User: An arginine stands beside a histidine on a loop of my target, 8-oxo-dGTP diphosphatase from a Gemmatimonadota bacterium. How does an 80-residue minibinder meet that site?

The target, possibly one domain of the protein: MAQVRRPTLSDADGARRDRDRGRHGHRPHLSTVDEHATVPVVASVVRRGDRYLLGRRPAAKRHGGLWEFPGGKVLEGESRLEAARRELAEELDLAVVSLGDLLLSVHDEGSPFVIEFFETVAEGTPVAREHTDLGWFGFPELRSLALAPADARFVAHLARGNP

The starting binder: MASFEEKKKVLKEMYEILKKYGEEHPEEVDEEFLEEFSDQMKLEEEGIFTEANASVFLKRALESELGDLFTEEQKEVARQ

In silico complex, binder last:
């Protein structure tokens, strides 16, 4: 993570919503060339009671139609908390209060992206600003969803720790 | 009605057809399209693949521009 780059002011034709560029798009795998820079992606595990918040990706995007925990790429100079706060506000109108434990990291094979699943405390009523659907799922329901690959690995991880 | 095991079997068969076709005709098959199927096959190998995942990808394969590559038996399973 030696590269620190400041975006130029006049390069604004990029969307202000960079969620797709920051979530992932690469094969999950731990790289054997760990000397290369990695880019963290926060996936926020928001619980209320025994239910988890997930969103369904738009059909036209990578992993379209699959369910995911909301999040996105951690930008240069941004903490994990700052990234979660920004992404959940933009995607869902949620106000992140805190990040808890890192529950799992999944490295996309052949990419710099590491998807980090964090316990996340967020307030508000979520609004689907970018997802095609939202849901609050109990654990048994999670295990039957069509999940994006990294999210499927996370849910499997939960099942092993929660038999 | 097709069982989960039948859906998994057909999806594997469809993936092998799509992969082979993509190797022979790389300009005709979207790399991202194949990669997403490959990701599903990895989940299945690891035992963390669901019937919902199978149904989504069977439908996607059937409705793709490459849907005519599949047998009628395979298509029938994918419609269920």
């Amino acid at each position: 993570m030696a590269q620190v780059r400041r975006p130029t002011l006049s390069d604004a034709d990029g969307a202000r919503r960079d969620r797709d560029r920051g979530r992932h798009g690469h094969r999950p795998h731990l790289s054997t060339v760990d000397e290369h820079a990695t880019v963290p992606v926060v996936a926020s595990v928001v619980r209320r009671g025994d239910r988890y918040l997930l969103g369904r990706r738009p059909a036209a995007k990578r992993h379209g139609g699959l369910w995911e925990f909301p999040g996105g790429k951690v930008l240069e100079g941004e903490s994990r908390l700052e990234a979660a706060r920004r992404e959940l506000a933009e995607e869902l109108d949620l106000a992140v209060v805190s990040l808890g434990d890192l529950l799992l990291s999944v490295h996309d094979e052949g990419s710099p992206f590491v998807i980090e699943f964090f316990e996340t405390v967020a307030e508000g009523t979520p609004v689907a600003r970018e997802h095609t659907d939202l849901g609050w799922f109990g654990f048994p329901e999670l295990r039957s969803l069509a999940l994006a690959p990294a999210d499927a690995r996370f849910v499997a991880h939960l099942a092993r720790g929660n038999p | 009605m097709a069982s989960f095991e039948e859906k998994k079997k057909v999806l594997k068969e469809m993936y092998e057809i799509l992969k082979k076709y993509g190797e022979e005709h790389p300009e005709e098959v979207d790399e991202e399209f194949l990669e997403e199927f490959s990701d599903q096959m990895k989940l299945e190998e690891e035992g963390i693949f669901t019937e919902a995942n199978a149904s989504v990808f069977l439908k996607r394969a059937l409705e793709s521009e490459l849907g005519d590559l599949f047998t009628e038996e395979q298509k029938e399973v994918a419609r269920q």

Reply: That pair is the target's R62 and H63, which face acidic residues on the binder's second helix. Further along, the same helix reaches the target's P149 and R153. The binder's third helix lies against the target's L66 and the stretch from L145 to L147. All structures and binding changes here are computed predictions, not observations.

User: How would you describe the impact of the binder mutation D39E on binding?

Reply: Positive, the model predicts. D39 forms a salt bridge with the target's R62 and rests against P149. E39 keeps both, and also touches and hydrogen-bonds to the target's H63. The extra methylene probably supplies the reach, outweighing a close approach to the target's acidic D108 and the loss of binder E32's salt bridge to R62. This candidate becomes the best design so far.

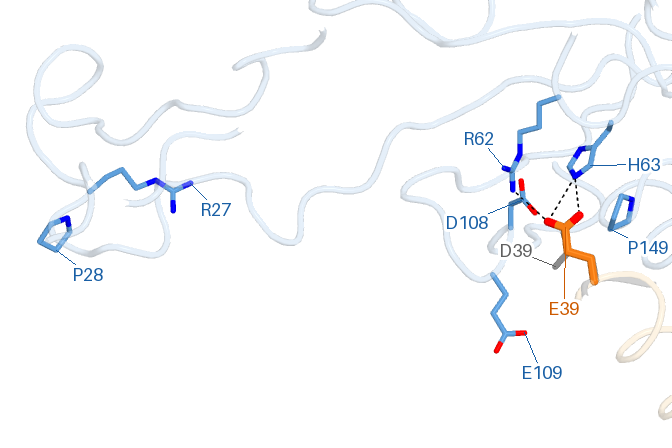
D39E, with the old side chain gray, the new one orange and target residues, including R62, H63, D108 and P149, blue. Dashes in these pictures mark polar contacts in a single prediction; some don't hold up in repeat predictions, and the text doesn't count them.

User: State whether E35D is favourable or unfavourable for binding.

Reply: Neither; it is predicted to be neutral. Either acid forms a salt bridge with the target's R62, so length seems unimportant here. The binder keeps E35.

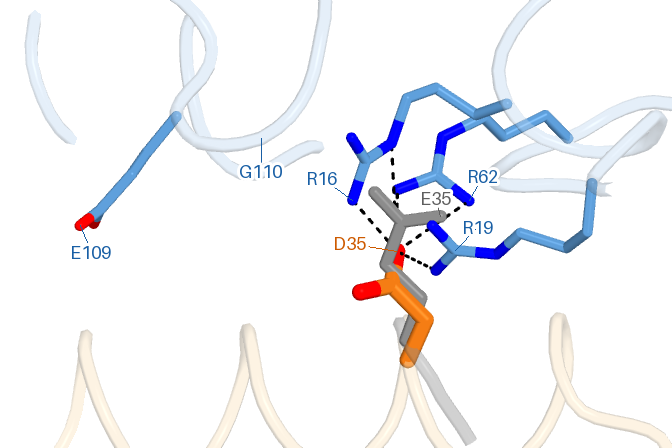
E35D with the target's R62, E109 and G110.

User: Does the E32R variant enhance binding to the target?

Reply: No, predicted binding is essentially unaltered. E32 lies against the target's R62, whereas arginine brings a like charge near it, and the pose shifts. Tolerance of a charge reversal suggests that this position contributes little. E32 stays.

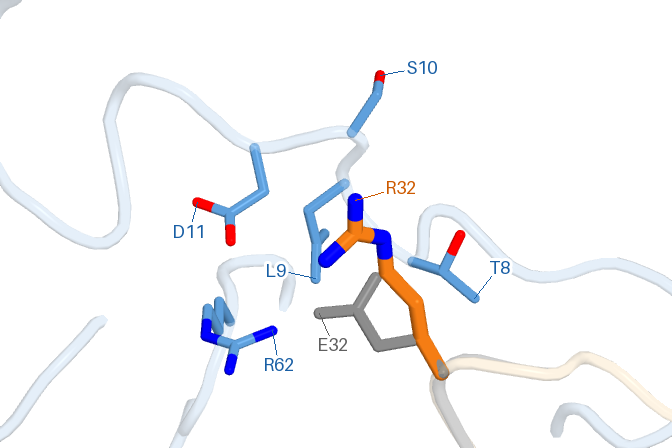
E32R near the target's R62, with the old binder laid onto the new pose.

User: With E39A and E46W together, is binding tightened or loosened?

Reply: Greatly loosened, by the look of the prediction. A39 still touches the target's P149 but gives up the salt bridge to R62 and the hydrogen bond to H63. W46 lies against the target's R153, where E46 forms a salt bridge. Removing acids from both arginines plausibly explains the drop, though the blame cannot be divided. Both mutations are discarded.

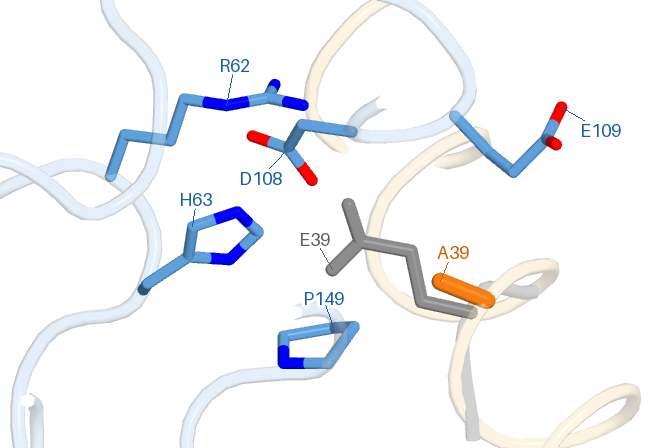
E39A with the target's R62, H63 and P149.

User: A52V: keep or toss, binding-wise?

Reply: Toss; modelled binding worsens. On the binder's third helix, A52 sits against the target's L145 and A146. Valine reaches S144 as well, but the pose shifts and the binder's N53 no longer rests on A146. That rearrangement may cost more than the added contact provides.

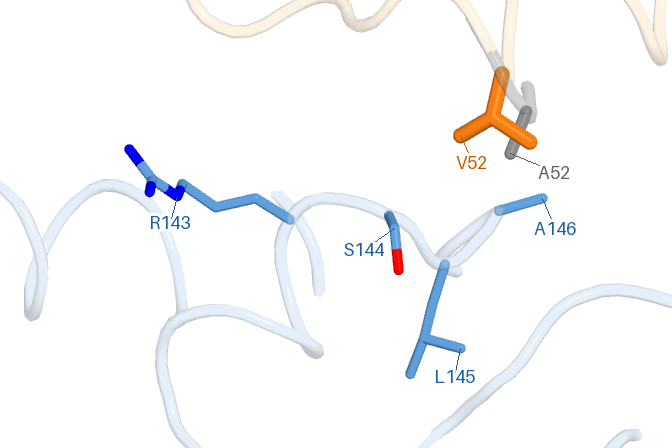
A52V beside the target's S144, L145 and A146.

User: Any binding benefit from E36K?

Reply: None. It is a large predicted liability. E36 lies against the target's H63 and hydrogen-bonds to its backbone, but with lysine the model cannot place the binder reliably. Lysine cannot accept a hydrogen bond as a carboxylate does, and it brings positive charge toward the target's R62; either could matter. E36 stays.

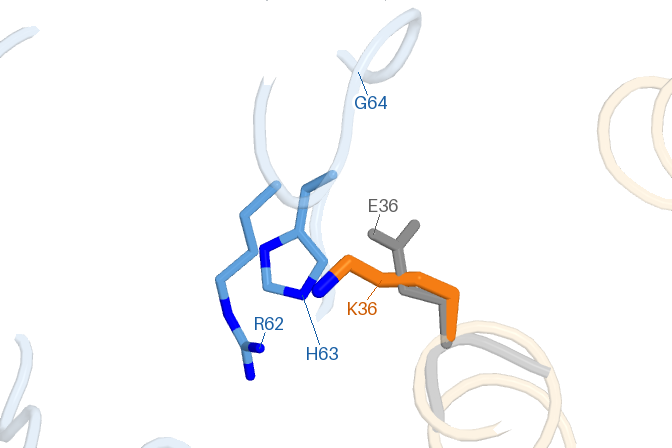
E36K by the target's R62, H63 and G64, with the variant laid onto the earlier design's pose.

User: What impact does T50G have on binding?

Reply: Negligible, according to the prediction. T50, in the loop before the binder's third helix, hydrogen-bonds to the backbone of the target's L145. Glycine makes no lasting contact, so that bond appears dispensable. With nothing gained, T50 remains.

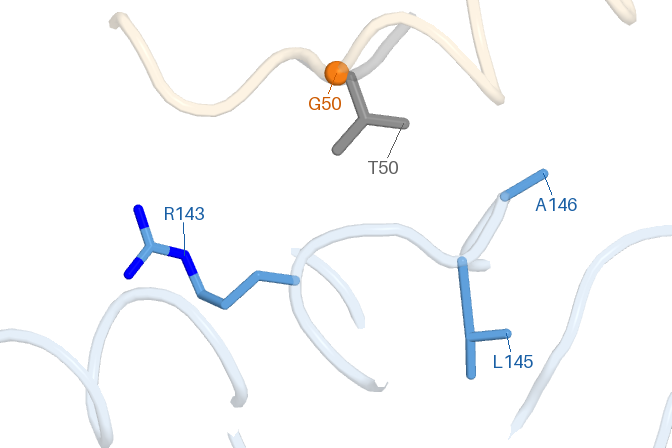
T50G with the target's R143, L145 and A146.

User: Is V56F favourable or unfavourable?

Reply: Favourable for predicted binding. V56, on the third helix, only grazes the target's L66 and A146. Phenylalanine settles against both and against G65, while the pose shifts and the binder's A52 meets the target's S144. The ring probably covers a nonpolar patch that valine is too short to fill. This candidate, carrying D39E and V56F, is now the best design so far.

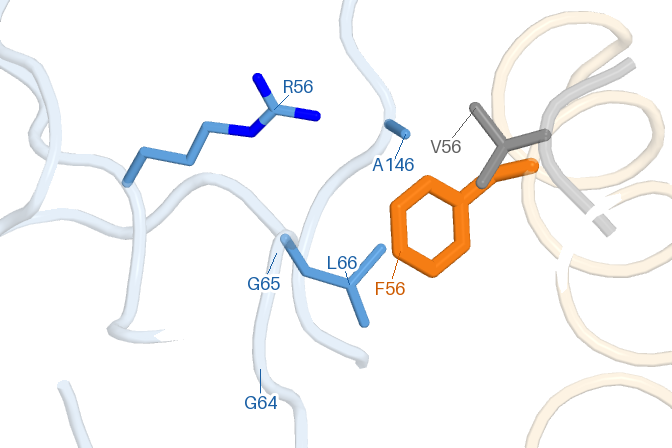
V56F with the target's G65, L66 and A146.

User: Does G22A enhance binding?

Reply: No, computed binding stays about the same. Alanine generally suits a helix better than glycine, but at this spot on the binder's first helix neither residue keeps contact with the target. The mutation is not carried forward.

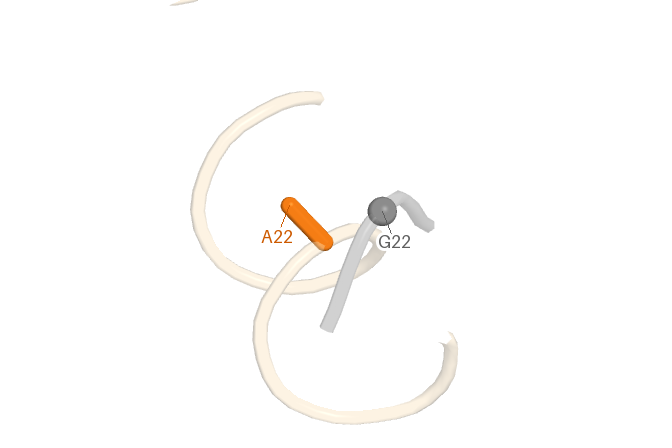
G22A, with no target residue close enough to be drawn.

User: Does I48V tighten or loosen binding?

Reply: Seemingly neither, in the model. The binder's loop residue I48 rests on the target's R153 and A156. Valine, a methylene smaller, retains only A156, which suggests that a smaller nonpolar group is enough. I48 is retained.

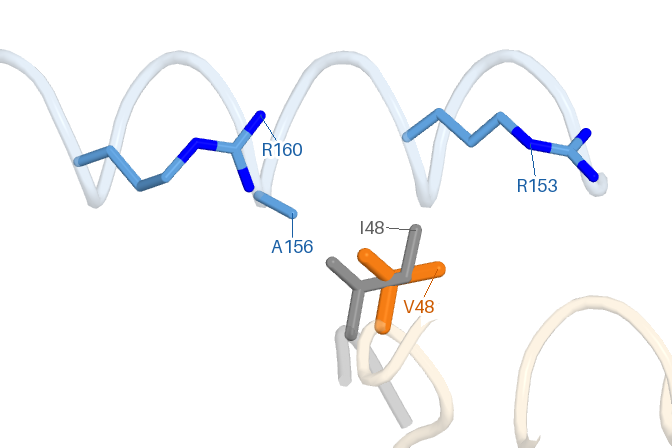
I48V with the target's R153, A156 and R160.

User: And I48E: keep or toss?

Reply: Toss; binding is expected to worsen. Glutamate still touches the target's R153 and A156, and adds salt bridges to R153 and R160, so the contacts alone do not explain the decline. Since isoleucine and valine both fare better, the spot may prefer nonpolar cover. Exposed salt bridges often fail to repay the cost of stripping water from a charge.

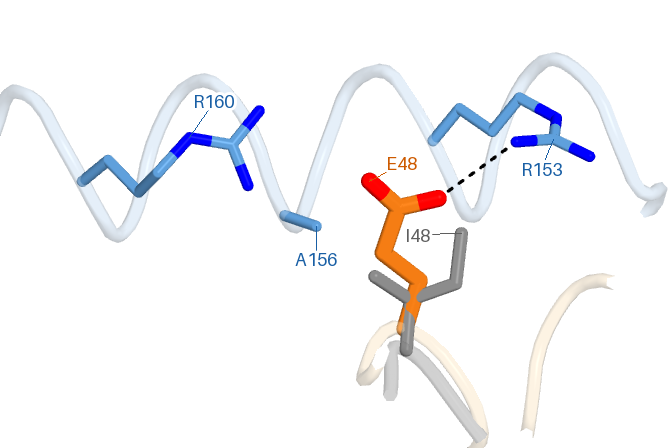
I48E among the target's R153, A156 and R160.

User: Is there any benefit from E32W?

Reply: No benefit and no harm are predicted. In the best design so far, E32 only brushes the target's R62, and tryptophan does no more despite its size. As with arginine, the result points to a peripheral position. E32 is kept.

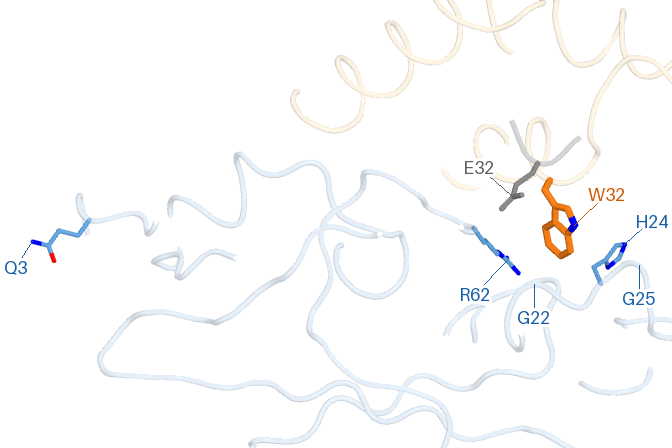
E32W with the target's H24, G25 and R62.

User: How would you describe the impact of E36L with I48E?

Reply: Strongly negative, most likely, and the model finds no dependable binding arrangement. Leucine cannot make E36's side-chain hydrogen bond to the backbone of the target's H63, while I48E puts a charge where isoleucine meets R153 and A156. I48E alone has a milder cost, so E36L probably adds to the damage, consistent with the E36K result. Neither is adopted.

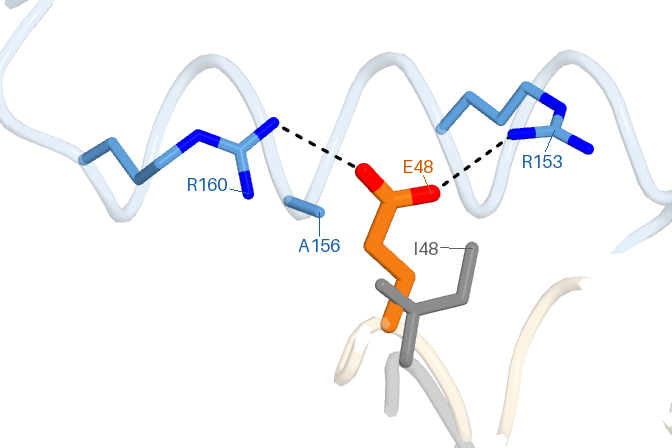
I48E, from the paired mutations, with the target's R153, A156 and R160.

User: State whether E35K is favourable or unfavourable.

Reply: Neither; the prediction looks neutral. By this stage E35 has only a glancing contact with the target's R62. Lysine puts a like charge near that arginine, but also touches the target's G110 and hydrogen-bonds to its backbone. These effects may cancel, or the position may simply matter little. E35 remains.

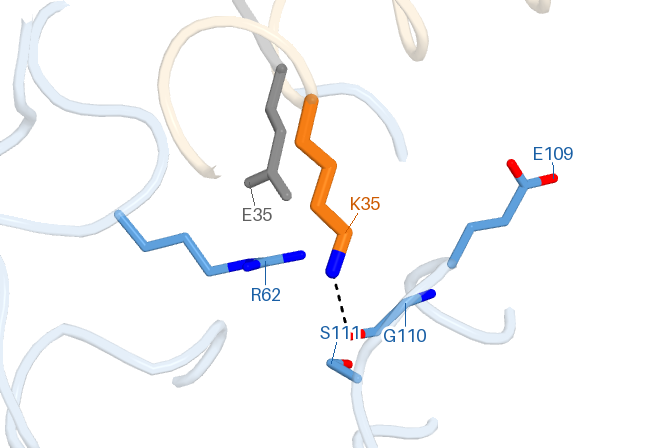
E35K with the target's R62, E109, G110 and S111.

User: Does the candidate with F49L and G67S enhance binding?

Reply: Yes, it enhances predicted binding. Both positions lie in binder loops, and neither holds a steady contact with the target before or after, so the contacts offer no explanation. An effect on the binder's own shape is possible, but neither mutation can be credited alone. Both join D39E and V56F in the best design so far.

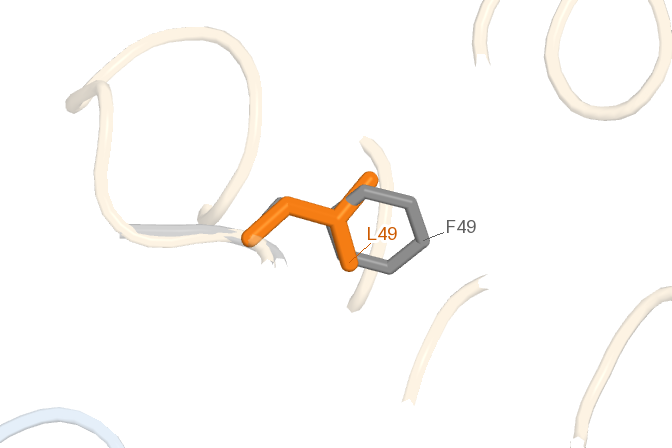
F49L, with no target residue near enough to be drawn.

User: With A52I, is binding tightened or loosened?

Reply: Neither, going by the prediction. A52 now touches the target's S144 and L145, and isoleucine adds A146. The pose shifts, giving the binder's E32 a salt bridge to the target's R62 and bringing I48 against the target's own A152. Valine's poorer result comes from an earlier design, so there is no simple size rule, but extra bulk helps in neither case. The binder keeps its alanine.

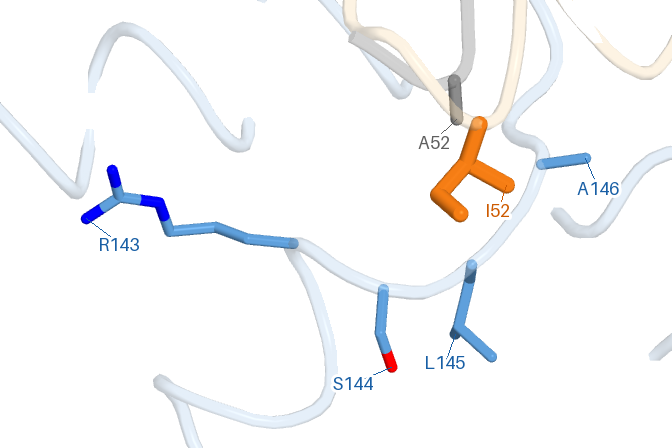
A52I against the target's S144, L145 and A146.

User: L43E with A52R: keep or toss?

Reply: Toss; predicted binding worsens sharply, and no trustworthy pose emerges. L43, on the second helix, lies against the target's R153, while A52 fits against S144 and L145. Putting charges at these nonpolar contacts may disrupt the fit, although this candidate cannot show which mutation is responsible.

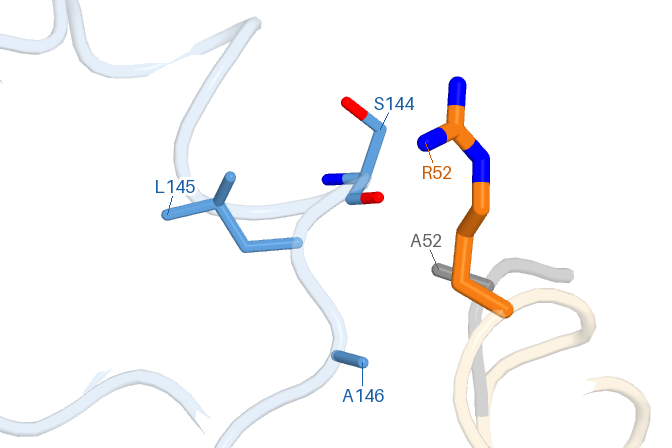
A52R with the target's S144, L145 and A146.

User: Any binding benefit from F57L?

Reply: None; the model treats it as a liability. F57, on the third helix, rests against the target's L66, and leucine loses that contact. The pose shifts, so the binder's L43 meets the target's P149 while E36 no longer lies against H63. Leucine is hydrophobic too, so the ring's reach or shape is probably what counts. F57 stays.

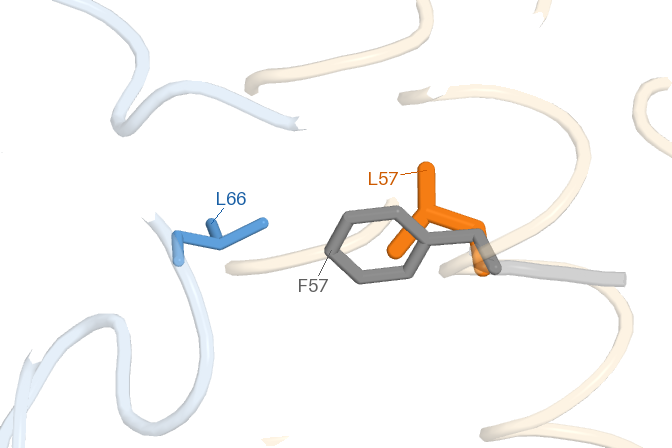
F57L beside the target's L66.

User: Which design comes out best overall, and what does this target want?

Reply: The best carries D39E, F49L, V56F and G67S. It is predicted to bind far better than the starting design, with a confidently modelled interface.

Its sequence: MASFEEKKKVLKEMYEILKKYGEEHPEEVDEEFLEEFSEQMKLEEEGILTEANASFFLKRALESELSDLFTEEQKEVARQ

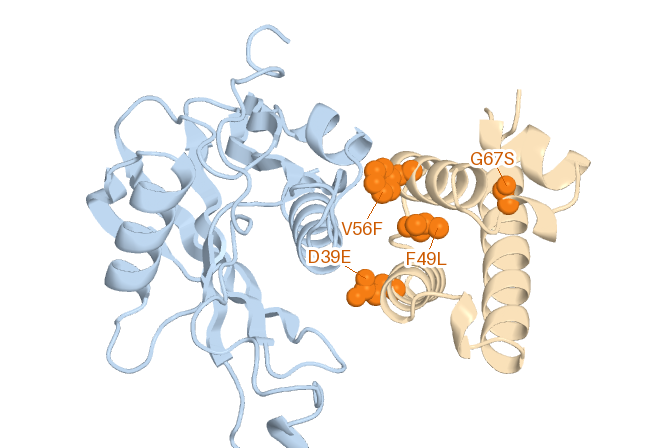
The whole final complex, with the target pale blue, the binder pale orange and side chains that differ from the start as orange spheres.

At the target's R62 and H63, the predictions favour glutamates at binder positions 36 and 39. E36 hydrogen-bonds to the H63 backbone, and E39 is long enough to engage both residues. At the target's L66, they favour phenylalanines at binder positions 56 and 57, with F56 also covering G65 and A146.

Around the target's R153 and A156, they support a nonpolar residue at binder position 48, alongside L43 and the salt bridge from E46, though those two are only changed in combinations. Alanine suffices at binder position 52, next to N53, which hydrogen-bonds to the target's L147 backbone but is never varied. L49 and S67 are favoured as a pair, for reasons that remain unclear.

Binder positions 22, 32, 35 and 50 tolerate the substitutions tried. The predictions argue against replacing E36, removing the acids at 39 and 46 together, shrinking F57, using valine at 52, or introducing charge at 48 or jointly at 43 and 52. Even beside this target's arginines, a new salt bridge is no guarantee of better predicted binding.